Reading the interface of a minibinder against a DUF2281 protein

A tryptophan on one of the target's helices offers a broad aromatic face to an approaching binder, with leucines, lysines and glutamates making up much of the surrounding site. The target is a DUF2281 domain-containing protein from Candidatus Kuenenbacteria, possibly just one domain of it, and the binder is a helical minibinder of 94 residues. Every structure and binding outcome described here is computed, not measured.

Target sequence: MDKIQSLFAKSNLSTDAQNELFKVLKLLPLAELNELCDFLKIHPEWIIKLYDNYQSKKQAADKADPKLWQKILEQEEKMIKEME

Starting binder: MKKIKKRLLKIFKKLMKLKKPTKELKKLEKKAKKVEEEEEEDEEEIEKNIKILREAIIKAMKSVDFKEIKLEFIAQDIYYLAVRIKKKLKKKKQ

Folding the sequences together gives this model.
Amino acid sequence: MDKIQSLFAKSNLSTDAQNELFKVLKLLPLAELNELCDFLKIHPEWIIKLYDNYQSKKQAADKADPKLWQKILEQEEKMIKEME
Amino acid sequence: MKKIKKRLLKIFKKLMKLKKPTKELKKLEKKAKKVEEEEEEDEEEIEKNIKILREAIIKAMKSVDFKEIKLEFIAQDIYYLAVRIKKKLKKKKQ
Repeated sequence: MDKIQSLFAKSNLSTDAQNELFKVLKLLPLAELNELCDFLKIHPEWIIKLYDNYQSKKQAADKADPKLWQKILEQEEKMIKEME
Repeated sequence: MKKIKKRLLKIFKKLMKLKKPTKELKKLEKKAKKVEEEEEEDEEEIEKNIKILREAIIKAMKSVDFKEIKLEFIAQDIYYLAVRIKKKLKKKKQ
């Protein structure tokens, strides 16, 4: 768990953003959390990108807005396709 | 091996504990059970499970009870996104 906080501290996220992202990711089973942390150690540039993605999804869920949720998923598909 | 399928079924168990799960959520739970019983390639299984999860999130958003569990669903969806990114980065080496 300290490894997660140390990893986020190296990002450009504010302390509040780090705490928020950490609280959400702790909801994952430990095995999935560990895999995610290992991935982010290798690719720390994705920390802020996953945070941005999380904030968008939380906003859609908070508003109960399925159109916004679907738009976020479409942006994800475009991003995945561009990772060639 | 089947960690992602088992996690999806756990998520659906929480959805079915909502006050009145919709017929669409019950259908999606049946689809998730079928995927668990199938032997498929890991990449295709991940995509199927992601589609099922995302359809369940959309259907559940209309429920007032969803706000209680929304962060767990979002966390799981972010984990799946990271898995997809990781696989793409491995293939990019060629």

The starting binder lays its fourth helix along the target, while its third helix covers the tryptophan, Trp69, and its first reaches the target's Glu32 and Glu35. Each mutant is built on the best design so far, the current lead, and compared with it.

We begin with L81K, in the fourth helix, where the leucine touches the target's Leu50, Glu76 and Ile80. Predicted affinity is about the same, so the leucine stays. The lysine trades Ile80 for the target's Asn53 and keeps the other contacts, probably because its hydrocarbon stem can stand in for leucine.

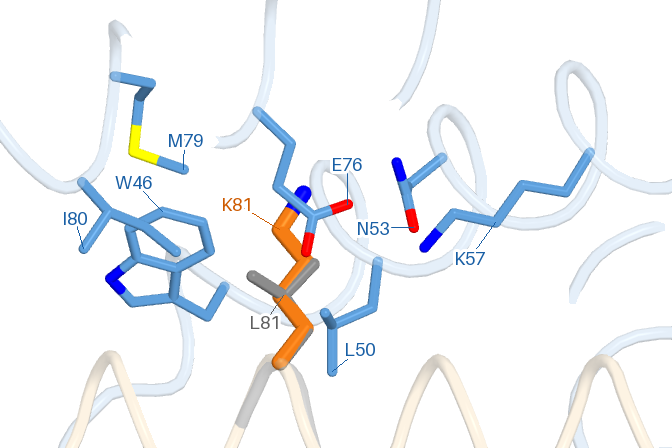
L81K near the target's Leu50, Asn53, Glu76 and Ile80, with the old side chain gray, the new one orange and target residues blue. These views use one predicted model apiece and draw its polar contacts as dashes; the text follows the consensus of the predictions, so the two can differ.

K67E reverses the charge of a lysine early in the fourth helix that has no steady target contact. This mutant ranks far higher and becomes the current lead. The glutamate forms a salt bridge with the target's Lys58, despite lying near its Asp62. The binder's Leu71 also gains Lys58 and its Phe73 gains Trp69, while the third helix gives up some contacts. The new charge pair plausibly helps seat this end of the helix.

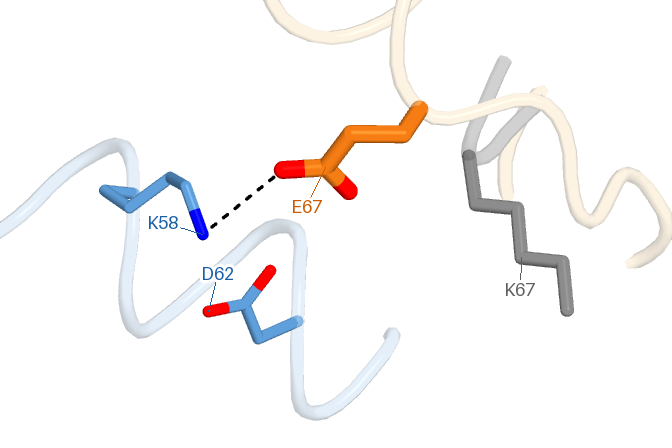
K67E with the target's Lys58 and Asp62.

Farther along that helix, L89E replaces a leucine resting against the target's Phe39, His43 and Met83. The ranking hardly moves, and the replacement is dropped. Glutamate keeps His43 and Met83, loses Phe39 and approaches the target's like-charged Glu45. The contacts do not explain why this costs so little.

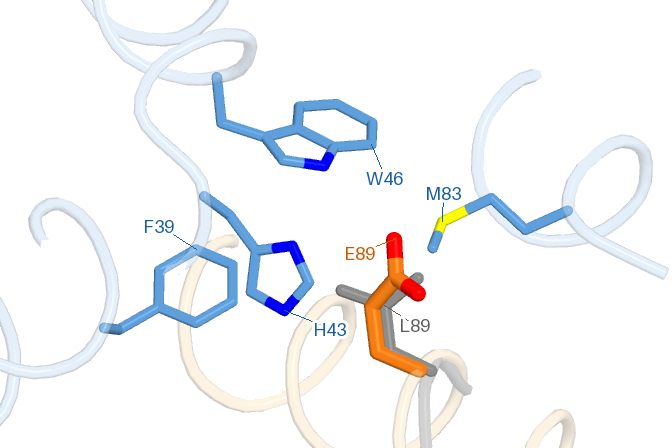
L89E beside the target's Phe39, His43 and Met83.

Q76E alters a mid-helix glutamine that hydrogen bonds to the target's Glu32. Predicted binding is essentially unchanged, and glutamine remains. The hydrogen bond gives way to a pair of neighbouring negative charges, suggesting that it contributes little.

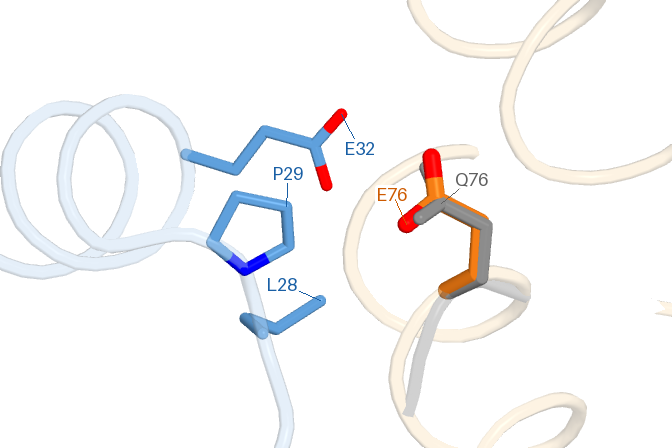
Q76E with the target's Leu28, Pro29 and Glu32.

The next mutant combines E55F and K92L. The binder's Glu55, in the third helix, has no steady target contact, and its Lys92, at the end of the fourth, only grazes the target's Met83. The pair is predicted to bind more tightly, and both replacements enter the current lead. Phe55 makes no steady contact either, but Leu92 settles against the target's Met83 and Glu84. Nonpolar packing there is a plausible cause, although this mutant cannot separate the two replacements.

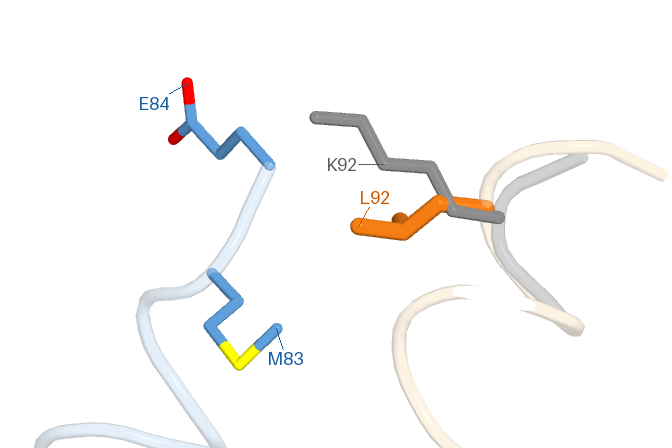
K92L beside the target's Met83 and Glu84.

In the first helix, K3R changes a lysine that now just brushes the target's Glu32. It ranks level with the current lead and is not kept. Arginine contacts Glu32 and forms a salt bridge with the target's Glu35, but the binder's Arg7 loses its bridge to Glu32, so gain and loss may cancel.

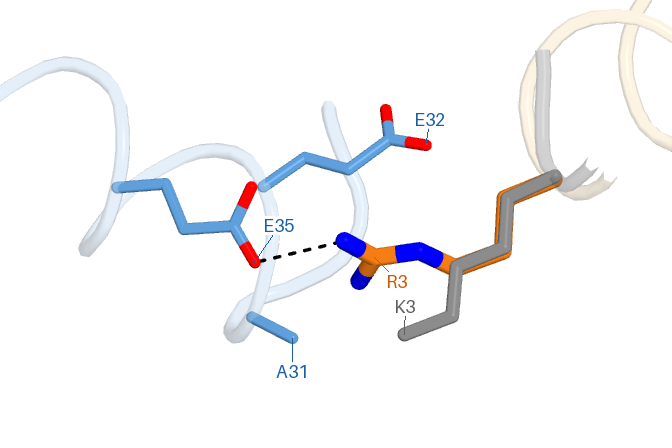
K3R near the target's Glu32 and Glu35.

K88Y puts an aromatic ring late in the fourth helix, where lysine lies against the target's Ile80 and Met83. Predicted affinity is lower, so lysine stays. Tyrosine keeps Ile80 but exchanges Met83 for the target's Glu84. A flexible, positive side chain may suit this border between nonpolar and acidic surface better than a rigid ring.

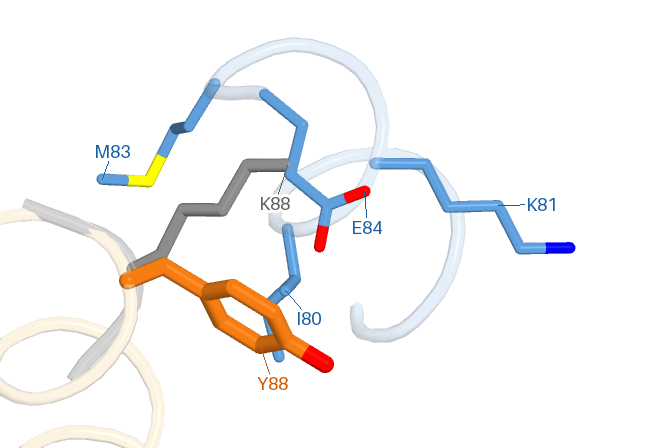
K88Y with the target's Ile80, Met83 and Glu84.

K59E reverses a charge in the third helix, at a lysine with no steady target contact. The prediction is much the same, and the current lead stands. Glutamate finds no partner either, which probably explains the indifference.

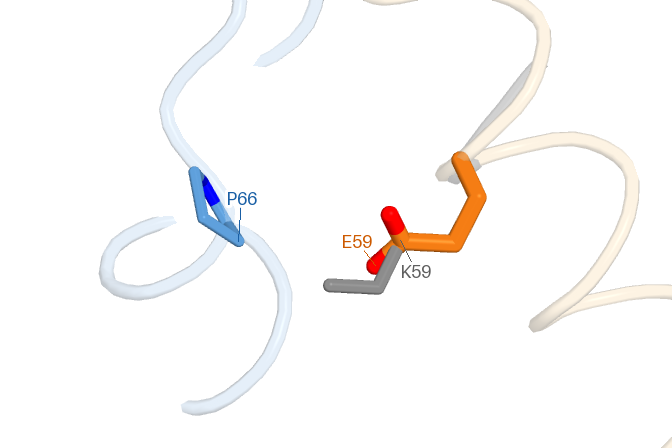
K59E and the target's Pro66.

Q76E now returns, on a lead carrying Phe55 and Leu92, with the glutamine still hydrogen bonded to the target's Glu32. Again the ranking holds steady and the replacement is left behind. Glutamate sits near Glu32 as before, reinforcing the impression that this position is tolerant.

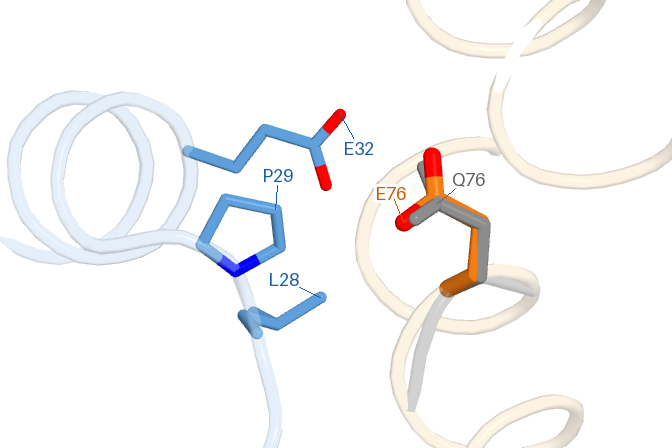
Q76E near the target's Leu28, Pro29 and Glu32.

R84Q removes the charge of a fourth-helix arginine that forms salt bridges with the target's Glu76 and Glu77 and leans on its Ile80. Predicted affinity barely changes, and arginine is retained. Glutamine loses the bridges and only skims Ile80, so these ion pairs appear dispensable in this design, perhaps because water competes for exposed charges.

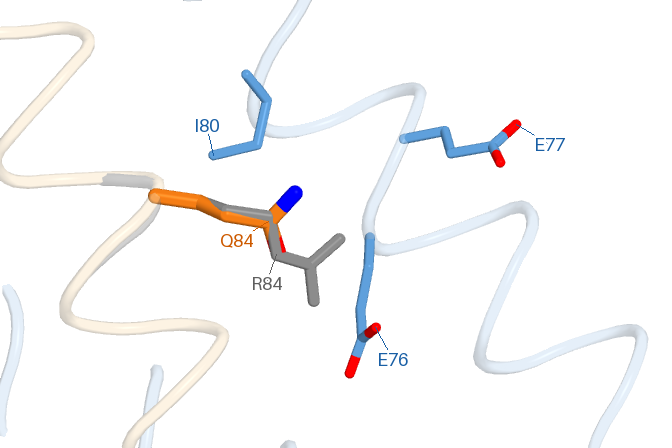
R84Q with the target's Glu76, Glu77 and Ile80.

F73Y adds a hydroxyl to the fourth-helix phenylalanine lying against the target's Trp69. The mutant ranks higher and takes over as the current lead. Tyrosine meets the same tryptophan and gains no new partner. Its polar tip may suit a partly exposed ring, but the contacts alone do not account for the improvement.

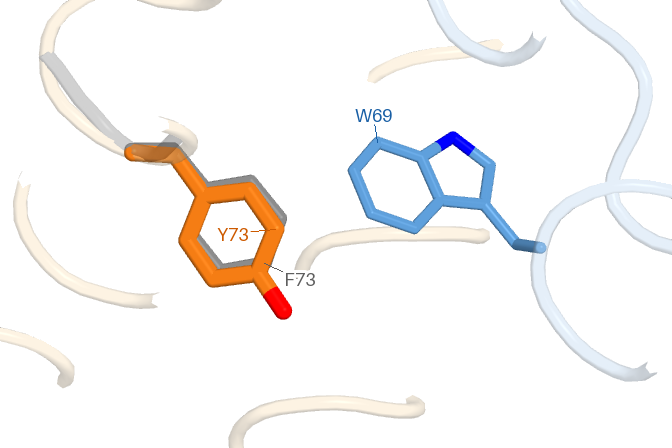
F73Y beside the target's Trp69.

One helical turn along, D77Y replaces an aspartate that engages the target's Lys57 through packing, a salt bridge and a backbone hydrogen bond. This mutant is predicted to bind far more weakly and is discarded. Tyrosine keeps the backbone bond and the packing, and reaches the target's Trp69 and Leu73, but the salt bridge is gone. The binder's Met61 also loses Trp69, and its Arg54 loses a bridge to the target's Glu76. Lost charge pairing and a bulky ring displacing neighbours are both likely contributors.

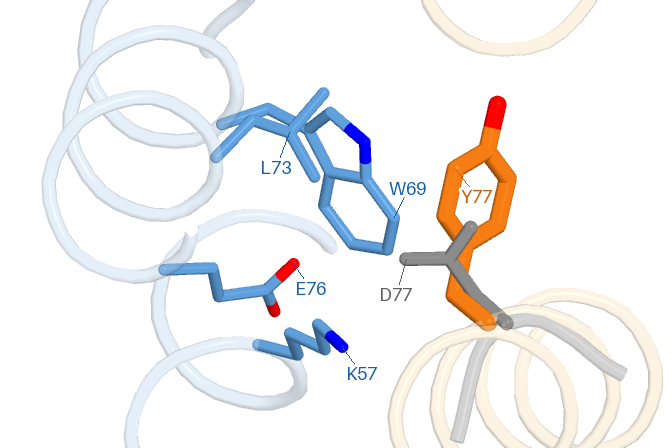
D77Y among the target's Lys57, Trp69, Leu73 and Glu76.

K86R changes a fourth-helix lysine that rests on the target's Phe39. There is no real change in rank, so lysine remains. Arginine keeps Phe39 and adds a salt bridge to the target's Glu35, while the binder's Leu92 slips off the target's Met83, possibly offsetting the gain.

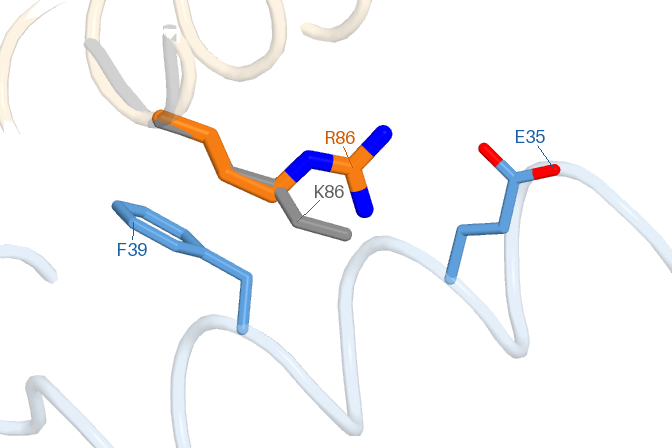
K86R with the target's Glu35 and Phe39.

R84K keeps the positive charge of the arginine that bridges the target's Glu76 and Glu77 and touches its Ile80. Predicted affinity is lower, and arginine stays. Lysine makes only glancing contact with Glu76 and Ile80. Since glutamine lost the same bridges without penalty in an earlier lead, their loss is an incomplete explanation.

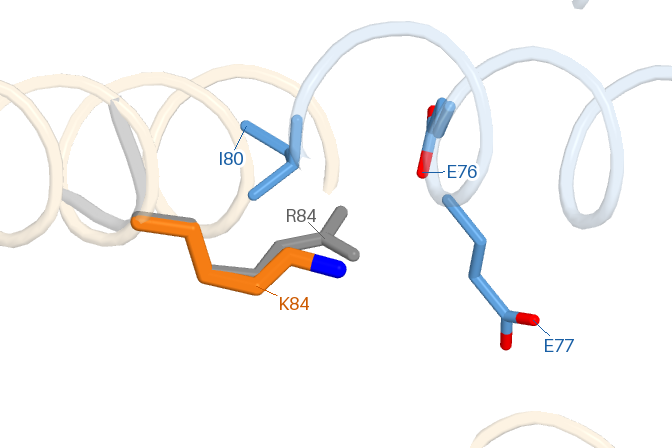
R84K near the target's Glu76, Glu77 and Ile80.

Q76V tries a small nonpolar side chain in place of the glutamine bonded to the target's Glu32. The mutant ranks alongside the current lead and is not adopted. Valine gives up the hydrogen bond and scarcely reaches the target's Leu28. As with glutamate, the bond seems expendable.

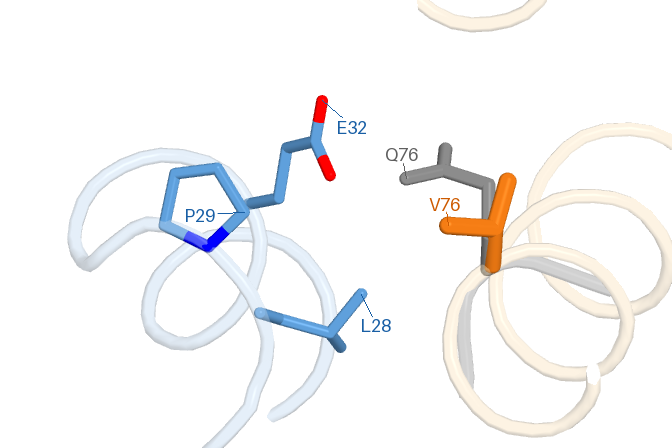
Q76V beside the target's Leu28, Pro29 and Glu32.

M61F and R84L are made together. The third-helix methionine touches the target's Trp69, and the arginine holds its Glu76, Glu77 and Ile80. This mutant ranks lower, and neither replacement is kept. Phe61 contacts the target's Ala61 instead of Trp69, while Leu84 retains only Ile80. Either change, or both, could be responsible.

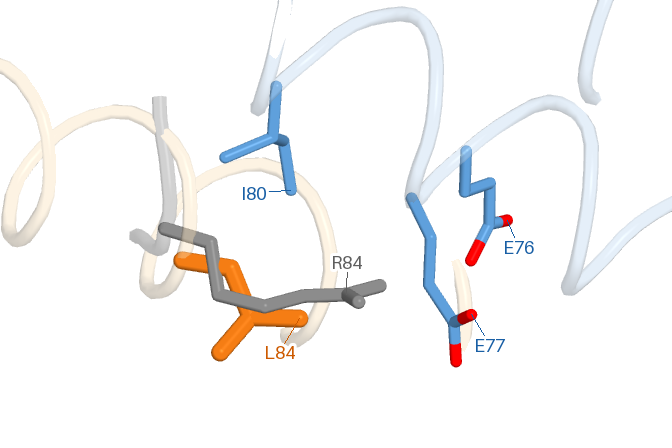
R84L with the target's Glu76, Glu77 and Ile80.

L92K restores the original lysine where leucine lies against the target's Met83 and Glu84. The mutant is predicted to bind more weakly, so leucine remains. Lysine hardly reaches either residue, and a new salt bridge from the binder's Lys88 to Glu84 does not make up the difference. This isolates position 92 and suggests that its packing contributed to the earlier paired gain; the value of Phe55 remains unknown.

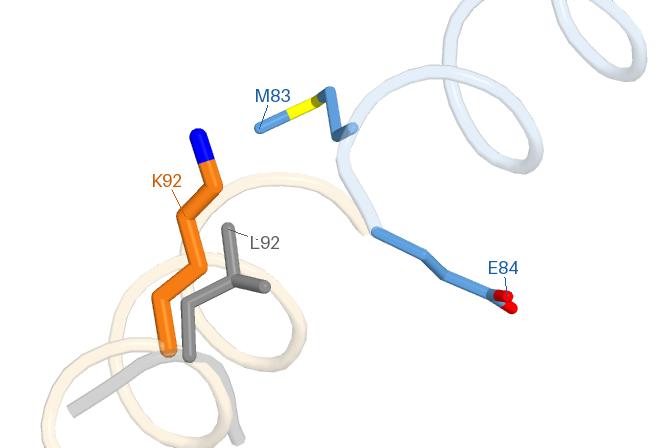
L92K beside the target's Met83 and Glu84.

The best design overall carries E55F, K67E, F73Y and K92L. It ranks far higher than the starting binder, and its interface is predicted with confidence.

Final binder: MKKIKKRLLKIFKKLMKLKKPTKELKKLEKKAKKVEEEEEEDEEEIEKNIKILRFAIIKAMKSVDFEEIKLEYIAQDIYYLAVRIKKKLKKLKQ

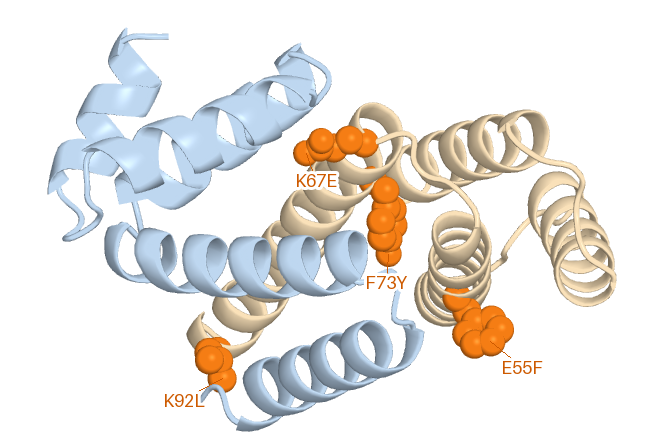
The whole final complex, with the target pale blue, the binder pale orange and side chains that differ from the start as orange spheres.

For this target, the predictions favor a long helix with a nonpolar face and well-placed acids. The binder's Ile74, Ala75, Ile78, Tyr79 and Ile85 cover a surface that includes the target's Leu28, Phe39, Trp46, Leu50 and Tyr54, though these positions are never varied. The clearest preferences are for glutamate at binder position 67 and aspartate at 77, facing the target's Lys58 and Lys57. The predictions also favor tyrosine over phenylalanine at 73 against the target's Trp69, and leucine over lysine at 92 against its Met83.

They disfavor tyrosine at binder positions 77 and 88, lysine in place of arginine at 84, and the combination of Phe61 with Leu84. Positions 3, 59, 76, 81, 86 and 89 tolerate the replacements tried, and extra salt bridges to the target's Glu35 bring no predicted benefit.